# Designing a minibinder against an Mss4-like protein

The target is an Mss4-like protein from Rhodocollybia butyracea.

Target sequence: MTIYSGNCHCGLVKFTITLPGSIYDHNVASCNCSHCTRNGSLLIYFPTKEIKYYSGEADLKGYSASFGTKEVEHMFCPQCGSSTGWKCIEPGRIDDLPFEAVNVRMLNNIDVEKLKLEPLDGLTELGGEYELGKWYEKIQEKAEKEV

Starting binder: SELSDEGRRKIRSFMDKLVDYIYMKDEEAARELLEELLDATEDEEDRRELEEVIDKMAEKGFRIYQPLMKRLRKVLRKILRRAQ

Predicted starting complex, target first:
């Protein structure tokens, strides 16, 4: 078992994760969904019992998009904006998923270029269409009609 | 349509075991757990969905892969609702 420390940029949130063997032998999810691509998040999944917080757990905020499922939240530090991880957060649900993830970019003393990245097709498997990205085209269409 | 709290606890217990086996790289135990579920599943549609999930998990090398785990939980919910 290997312990990796991680923190948000401002240091408010500090944690460790415990992995069997080296992180370089684990697959790290590279999700193509609109959230992960905007944040540059690279997620490593583990059983929930394998994370230990040293500070800031209660300060974390969750973001859940208004589209797609609503069973998960992307966790972030509200002080510095660091995207720290992902978890299932439907409170009161006995059959919640028993695993969560951290963004490996929060981890100390690792070389991200050596990680084994595994594609996760979040656009197809996890989310709906990202209509919000079309806002500029809609503005341009409206301006063309005002003449 | 709604699954009981007992059914939800059974799903959580199953998923806890599966996730632990995968995390500890005990692929044999993970396969046995999934095959036991498949053998106990009588509904033809549920069996086909479960077989597809198991096949895809084998292709991925039995990883904690969120889309397949969510899909497995959905199939488990259907199986247990039929048994209520």
């Amino acid at each position: 078992m290997t312990i990796y420390s991680g923190n948000c940029h401002c240091g408010l949130v500090k944690f460790t994760i415990t992995l069997p063997g080296s992180i370089y032998d684990h697959n790290v999810a590279s999700c193509n969904c609109s959230h992960c691509t905007r944040n540059g998040s690279l997620l490593i999944y583990f059983p929930t019992k394998e994370i230990k917080y040293y500070s800031g757990e209660a300060d974390l905020k969750g973001y859940s998009a208004s589209f797609g499922t609503k069973e998960v939240e992307h966790m972030f530090c509200p002080q510095c904006g660091s995207s720290t991880g992902w978890k299932c957060i439907e409170p009161g649900r006995i059959d919640d998923l028993p695993f969560e993830a951290v963004n490996v970019r929060m981890l100390n003393n690792i070389d991200v270029e050596k990680l084994k990245l595994e594609p996760l097709d979040g656009l197809t498997e996890l989310g709906g269409e990202y209509e919000l990205g079309k806002w500029y085209e809609k503005i341009q269409e409206k301006a063309e009609k005002e003449v | 349509s709604e699954l009981s709290d007992e059914g939800r606890r059974k799903i959580r217990s199953f998923m806890d075991k599966l996730v632990d086996y995968i995390y500890m790289k005990d692929e044999e135990a993970a396969r046995e757990l999934l095959e036991e579920l498949l053998d106990a599943t009588e509904d033809e549609e549920d069996r086909r969905e479960l077989e597809e999930v198991i096949d895809k998990m084998a292709e991925k090398g039995f990883r904690i892969y969120q889309p397949l785990m969510k899909r497995l939980r959905k199939v488990l919910r259907k199986i247990l609702r039929r048994a209520q």

All structures and binding outcomes here are predictions, with no measured affinities behind them.

## Trial 1: R12Q and Y65F

Each trial mutates the parent, meaning the best design so far. Here binder Arg12, in helix 1, rests on target Pro98, and loop residue Tyr65 on target Leu120.

The variant is a poorer predicted binder. Phe65 keeps its contact, but Gln12 only grazes the target, and nearby binder residues lose contacts with target Ile94 and Asp95. A looser helix 1 may be responsible.

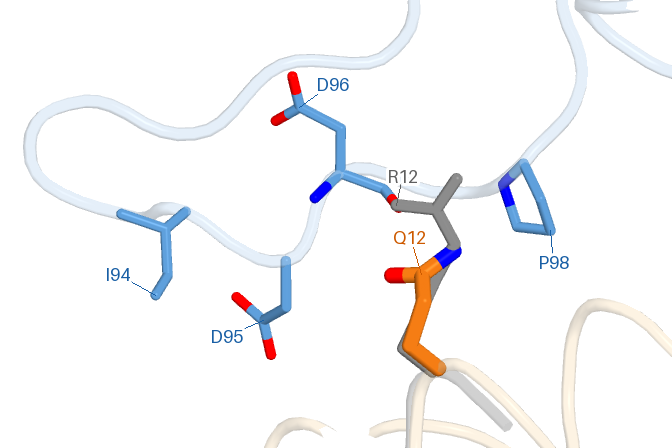
R12Q beside target Ile94, Asp95, Asp96 and Pro98, with the old side chain gray, the new one orange and the target blue. Throughout, dashed lines are the polar contacts of just the one model drawn; the description keeps to bonds found in a majority of the models.

## Trial 2: D5K and D20M

In helix 1, binder Asp5 touches target Ile94, while Asp20 forms a salt bridge with target Lys49.

The predicted loss is large, and no reliable binding pose emerges. Methionine cannot pair with lysine's charge, a plausible cause, although D5K could also contribute.

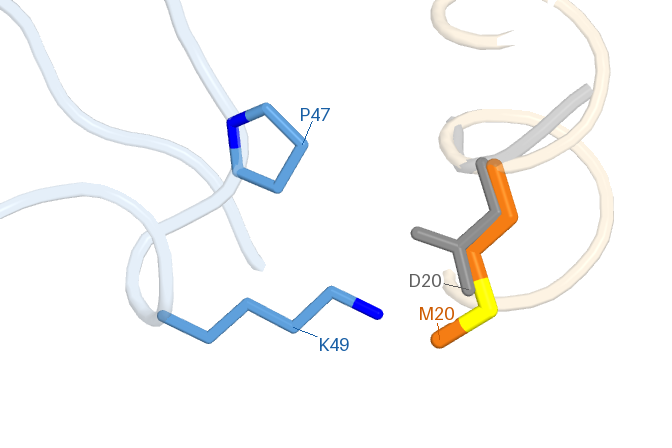
D20M near target Pro47 and Lys49, overlaid on the parent's pose.

## Trial 3: D20W, Y65K and P67V

Binder Asp20 pairs with target Lys49, Tyr65 touches target Leu120, and Pro67, in helix 4, meets target Leu120, Glu125 and Leu126.

This is a far poorer predicted binder, with no dependable placement. Removing the acid while disturbing two packing residues may cost too many anchors.

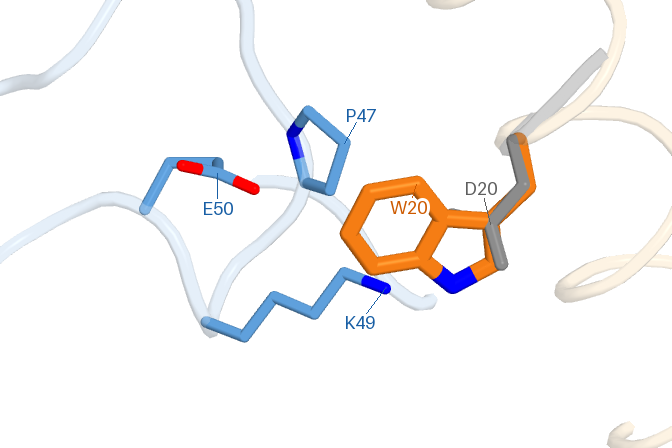
D20W near target Pro47, Lys49 and Glu50, overlaid on the parent's pose.

## Trial 4: Y23F

Binder Tyr23, in helix 1, lies against target Leu19, Pro20, Phe46, Pro47 and Glu50, and hydrogen-bonds to the backbone of target Thr18.

The mutation brings a predicted gain and enters the parent. Phe23 gives up the hydrogen bond but keeps the ring's packing. In this largely nonpolar pocket, the bond may not repay the cost of stripping water from a hydroxyl.

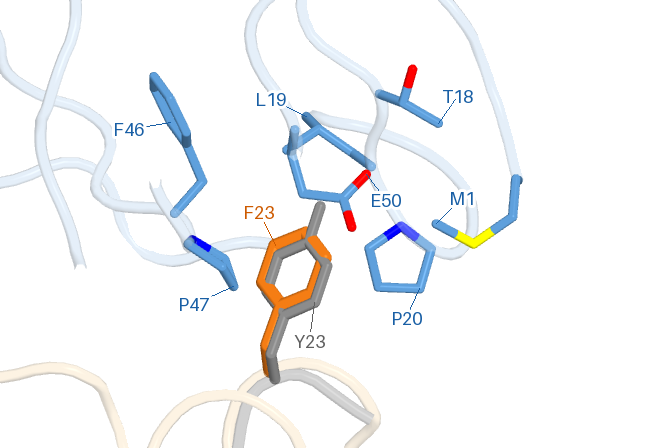
Y23F among target Thr18, Leu19, Pro20, Phe46, Pro47 and Glu50.

## Trial 5: R77N

Binder Arg77, in helix 4, forms salt bridges with target Glu90 and Asp95.

Predicted binding is about the same, so the parent stays. Asn77 makes no lasting contact, suggesting that these bridges add little, perhaps because water competes for the charges.

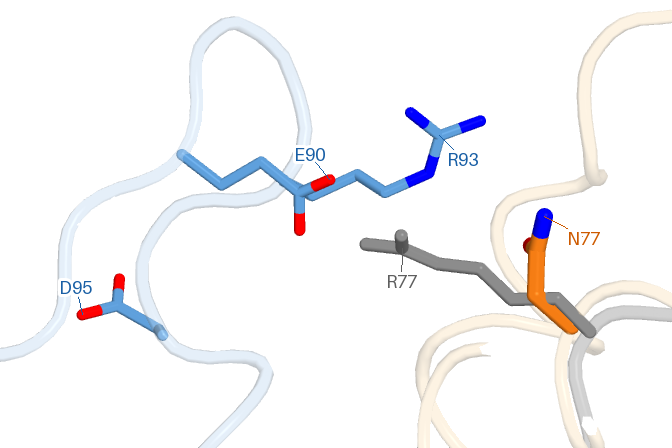
R77N near target Glu90, Arg93 and Asp95.

## Trial 6: R12N and M69L

Binder Arg12 now only brushes target Ile94 and Asp95, while Met69, in helix 4, packs against target Phe99.

The prediction hardly moves, and neither mutation is kept. Asn12 is clear of the target and Leu69 still meets Phe99, so one aliphatic side chain apparently substitutes for another.

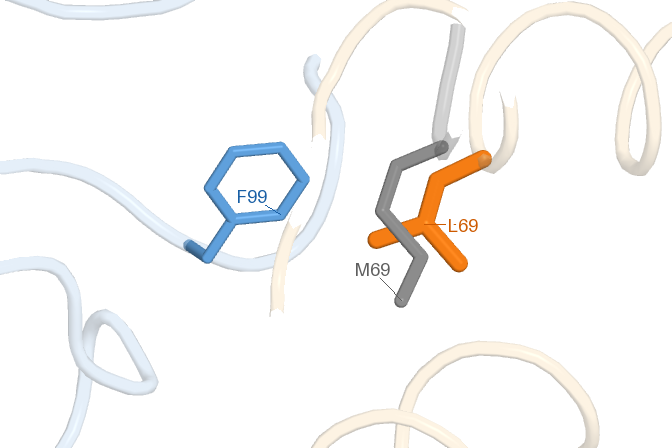
M69L beside target Phe99.

## Trial 7: D20Y and F23I

Binder Asp20 holds target Lys49, and Phe23 fills the pocket around target Pro20 and Phe46.

A large predicted loss follows, leaving the pose uncertain. The charge pair and the flat ring disappear together, and either could explain it.

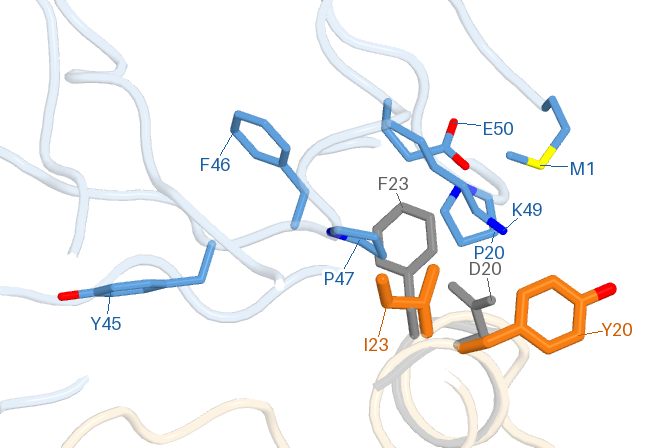
F23I and D20Y near target Pro20, Phe46, Pro47 and Lys49, overlaid on the parent's pose.

## Trial 8: K25G, Q66P and L76M

Binder loop residue Lys25 grazes target Asp25. In helix 4, Gln66 touches target Trp86, and Leu76 has no stable target contact.

The variant is a better predicted binder, and all three mutations carry forward. Pro66 nestles against target Tyr45, Trp86 and Phe99, while Gly25 and Met76 make no steady contacts. Proline suits both aromatic surfaces and the start of a helix, making it the likeliest contributor, though it is not tested alone.

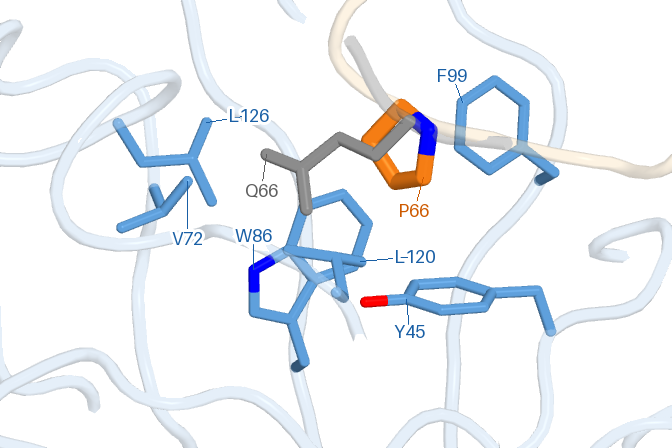
Q66P among target Tyr45, Trp86 and Phe99.

## Trial 9: R12Y, F23Y and Y65L

Binder Arg12 touches target Pro98, Phe23 occupies its pocket, and Tyr65 rests on target Leu120.

Together the mutations give a predicted loss. Tyr12 meets target Asp96 and Pro98, Tyr23 regains the bond to target Thr18, and Leu65 loses contact. The restored hydroxyl, disfavored in trial 4, and the missing loop ring are both plausible costs.

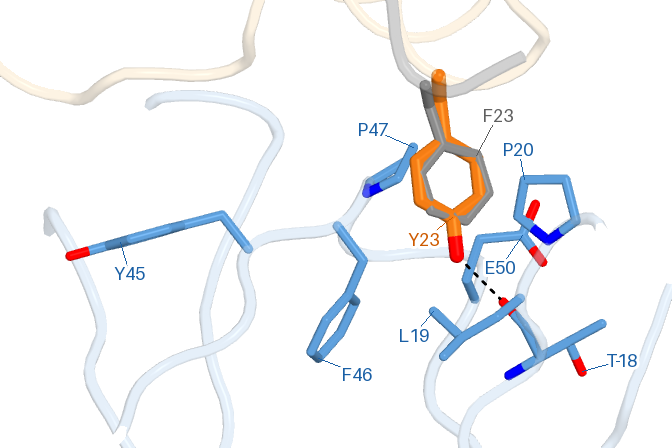
F23Y among target Thr18, Leu19, Pro20, Phe46 and Pro47.

## Trial 10: D16P, P67R and R73Q

Binder Asp16 touches target Pro98, and Pro67 touches target Glu125. Arg73, in helix 4, lies on target Leu97, near the like charge of target Arg93.

The result is a poorer predicted binder, although Arg67 gains a salt bridge to Glu125 and the other two positions keep their packing. Proline within helix 1 removes a backbone hydrogen bond and may distort it, consistent with binder Arg12 leaving Pro98.

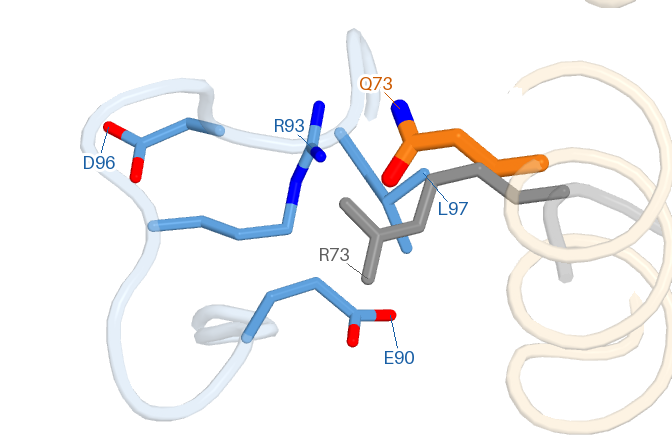
R73Q near target Glu90, Arg93, Asp96 and Leu97.

## Trial 11: V19I, I64V and Y65K

Binder Val19, in helix 1, contacts target Pro47, Pro98 and Phe99. In the loop, Ile64 contacts target Tyr45, Phe46 and Phe99, and Tyr65 contacts target Leu120.

Predicted binding falls sharply. Ile19 keeps the same partners, but Val64 no longer reaches Phe46, and Lys65 leaves Leu120 and merely brushes target Glu118. Thinner nonpolar packing along the loop is a likely cause.

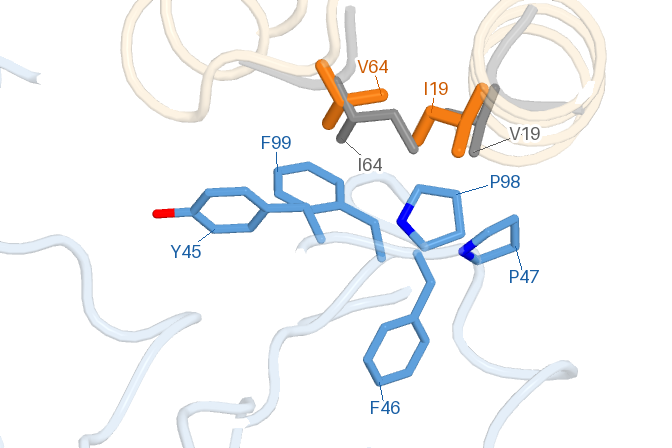
V19I and I64V beside target Tyr45, Phe46, Pro47, Pro98 and Phe99.

## Trial 12: M69R

Binder Met69 packs against target Phe99.

This single mutation makes a far poorer predicted binder. Arg69 trades Phe99 for target Leu97 and a salt bridge with target Glu71, while binder Ile64 loses target Phe46. The new charge pair apparently cannot replace nonpolar packing at the center of the interface.

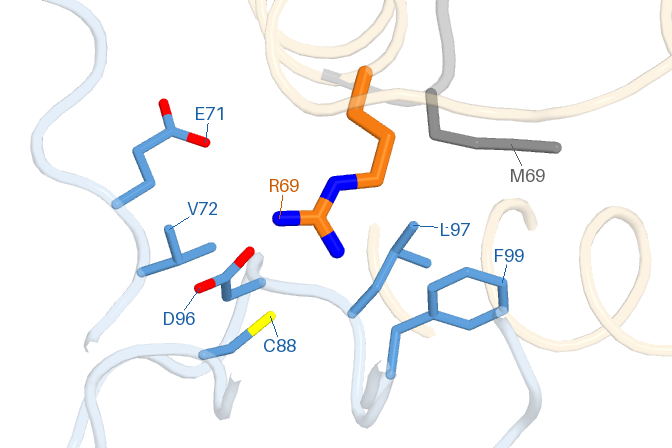
M69R among target Glu71, Leu97 and Phe99.

## Trial 13: F23L, K70R and R73D

Binder Phe23 fills its pocket. In helix 4, Lys70 pairs with target Glu71, and Arg73 lies on target Leu97.

The set produces a large predicted loss. Leu23 retains only target Pro20 and Pro47. Arg70 bridges to target Glu71 and Glu90, while Asp73 pairs with target Arg93 but approaches the like-charged Glu90. An underfilled pocket probably outweighs the added bridges, and repulsion may contribute.

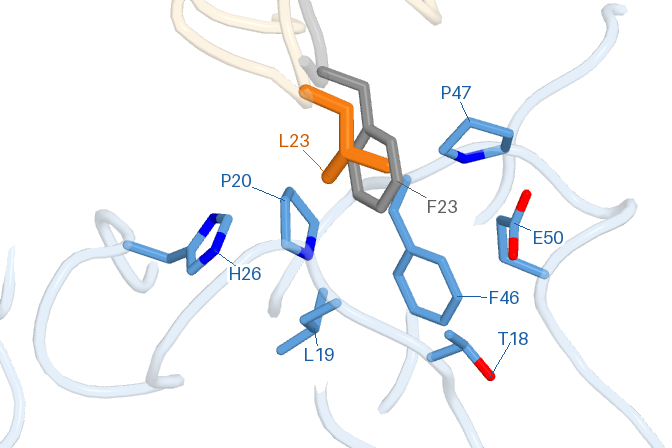
F23L among target Leu19, Pro20, Phe46, Pro47 and Glu50.

## Trial 14: D16N, F23Y and P66V

Binder Asp16 touches target Pro98, Phe23 sits in its pocket, and Pro66 meets target Tyr45, Trp86 and Phe99.

The variant is a poorer predicted binder. Asn16 and Val66 keep those partners, while Tyr23 bonds to target Thr18 and loses target Glu50. The hydroxyl is again suspect, although losing proline's rigidity could matter too.

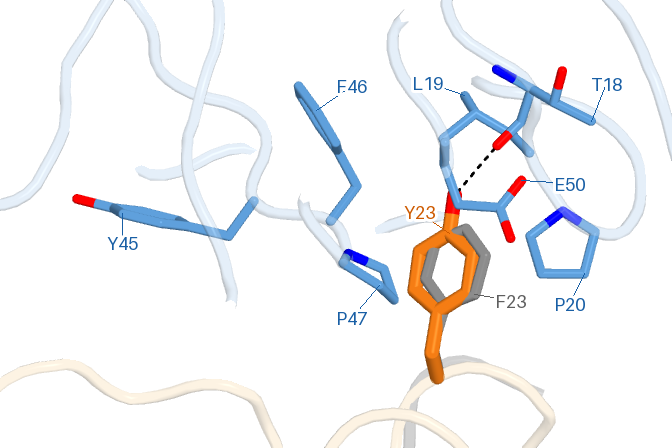
F23Y beside target Thr18, Pro20, Phe46, Pro47 and Glu50.

## Trial 15: V19W and M24Y

Binder Val19 fits against target Pro47, Pro98 and Phe99, and Met24 touches target Met1 and Pro20.

The predicted loss is large. Tyr24 gains a hydrogen bond to target Glu50, but Trp19 retains only Phe99, and binder Arg12 and Met15 both leave Pro98. The bulky indole probably props helix 1 away from the surface.

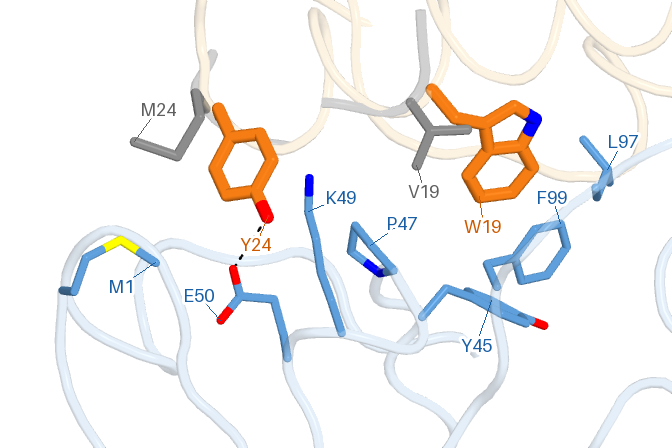
M24Y and V19W near target Met1, Pro47, Lys49, Glu50 and Phe99.

## Trial 16: D16L and F23R

Binder Asp16 rests on target Pro98, and Phe23 lies in the pocket lined by target Leu19, Pro20 and Phe46.

This variant is a much poorer predicted binder, and its pose shifts. Leu16 adds target Pro47, but Arg23 moves to target His26, Asn27, Ile44 and Tyr45, and the bridge from binder Asp20 to target Lys49 breaks. The pocket likely cannot accommodate a charge.

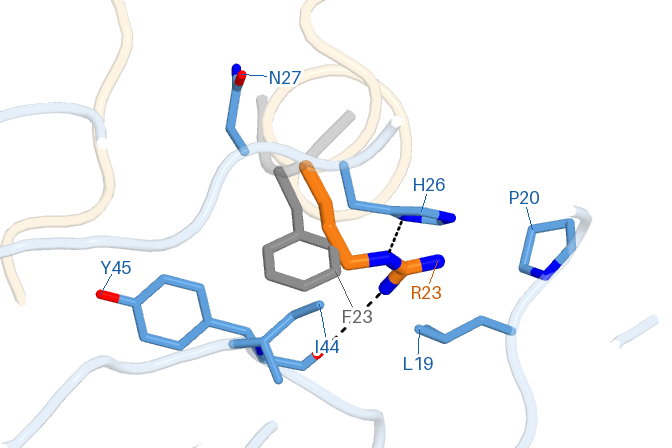
F23R near target Pro20, His26, Asn27, Ile44 and Tyr45, with the parent overlaid on the variant's pose.

## Trial 17: D5I and K70F

Binder Asp5 has no steady contact in this parent, and Lys70 forms a salt bridge with target Glu71.

The pair yields a predicted gain and joins the parent. Ile5 packs on target Ile94, and Phe70 spreads across target Glu71, Val72, Leu97 and Leu126. Both replace a charge with nonpolar contact, so either or both may help.

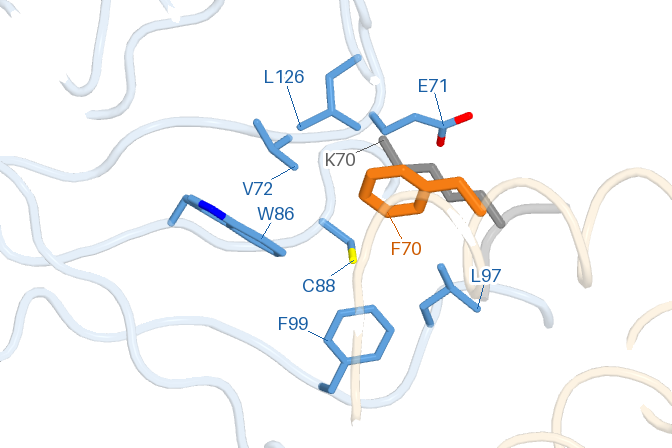
K70F among target Glu71, Val72, Leu97 and Leu126.

## Trial 18: M69K, R73K and R77E

Binder Met69 contacts target Phe99. Arg73 now bridges to target Glu71 and Glu90, touches target Leu97 and bonds to the backbone of target Asp95. Arg77 pairs with Glu90 and Asp95.

The outcome is a predicted loss. Lys69 still touches Phe99, Lys73 keeps the backbone bond but loses both bridges and Leu97, and Glu77 makes no lasting contact. Placing a charge against Phe99 and weakening the match to the target's acids may both count.

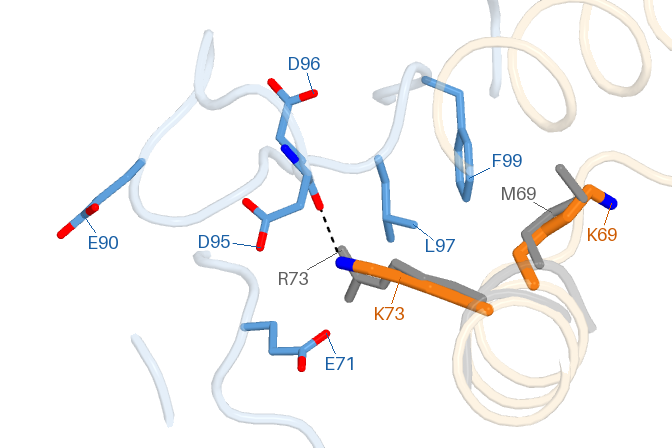
R73K and M69K near target Glu71, Glu90, Asp95, Leu97 and Phe99.

## What the predictions favor

The best design comes from trial 17 and carries D5I, Y23F, K25G, Q66P, K70F and L76M. It is a far better predicted binder than the start, with a confidently modelled interface.

Final binder: SELSIEGRRKIRSFMDKLVDYIFMGDEEAARELLEELLDATEDEEDRRELEEVIDKMAEKGFRIYPPLMFRLRKVMRKILRRAQ

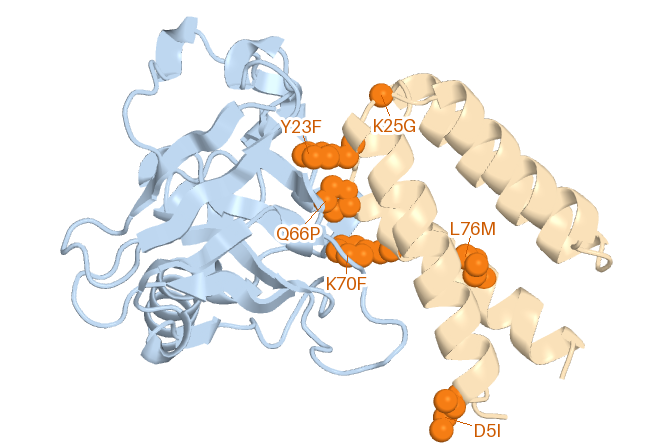
The final complex, with the target pale blue, the binder pale orange and side chains that differ from the start as orange spheres.

The predictions chiefly favor well-fitted nonpolar packing. Single mutations support phenylalanine over tyrosine at binder position 23, beside target Pro20 and Phe46, and methionine over arginine at 69, against target Phe99. Leucine also appears tolerated at 69.

Combined mutations suggest the rest. Around target Tyr45, Trp86 and Phe99, the binder does well with compact Val19, Ile64 and Pro66. Binder Tyr65 covers target Leu120, Phe70 covers target Val72, Leu97 and Leu126, and Ile5 meets target Ile94.

Among charged positions, keep binder Asp20 opposite target Lys49, since every variant replacing it loses a reliable pose, though always alongside other mutations. Binder Arg73 appears to suit the target's acids, whereas Arg77 can give way to asparagine. Avoid charges at binder positions 23 and 69, a smaller aliphatic residue at 23, tryptophan at 19, and proline within helix 1.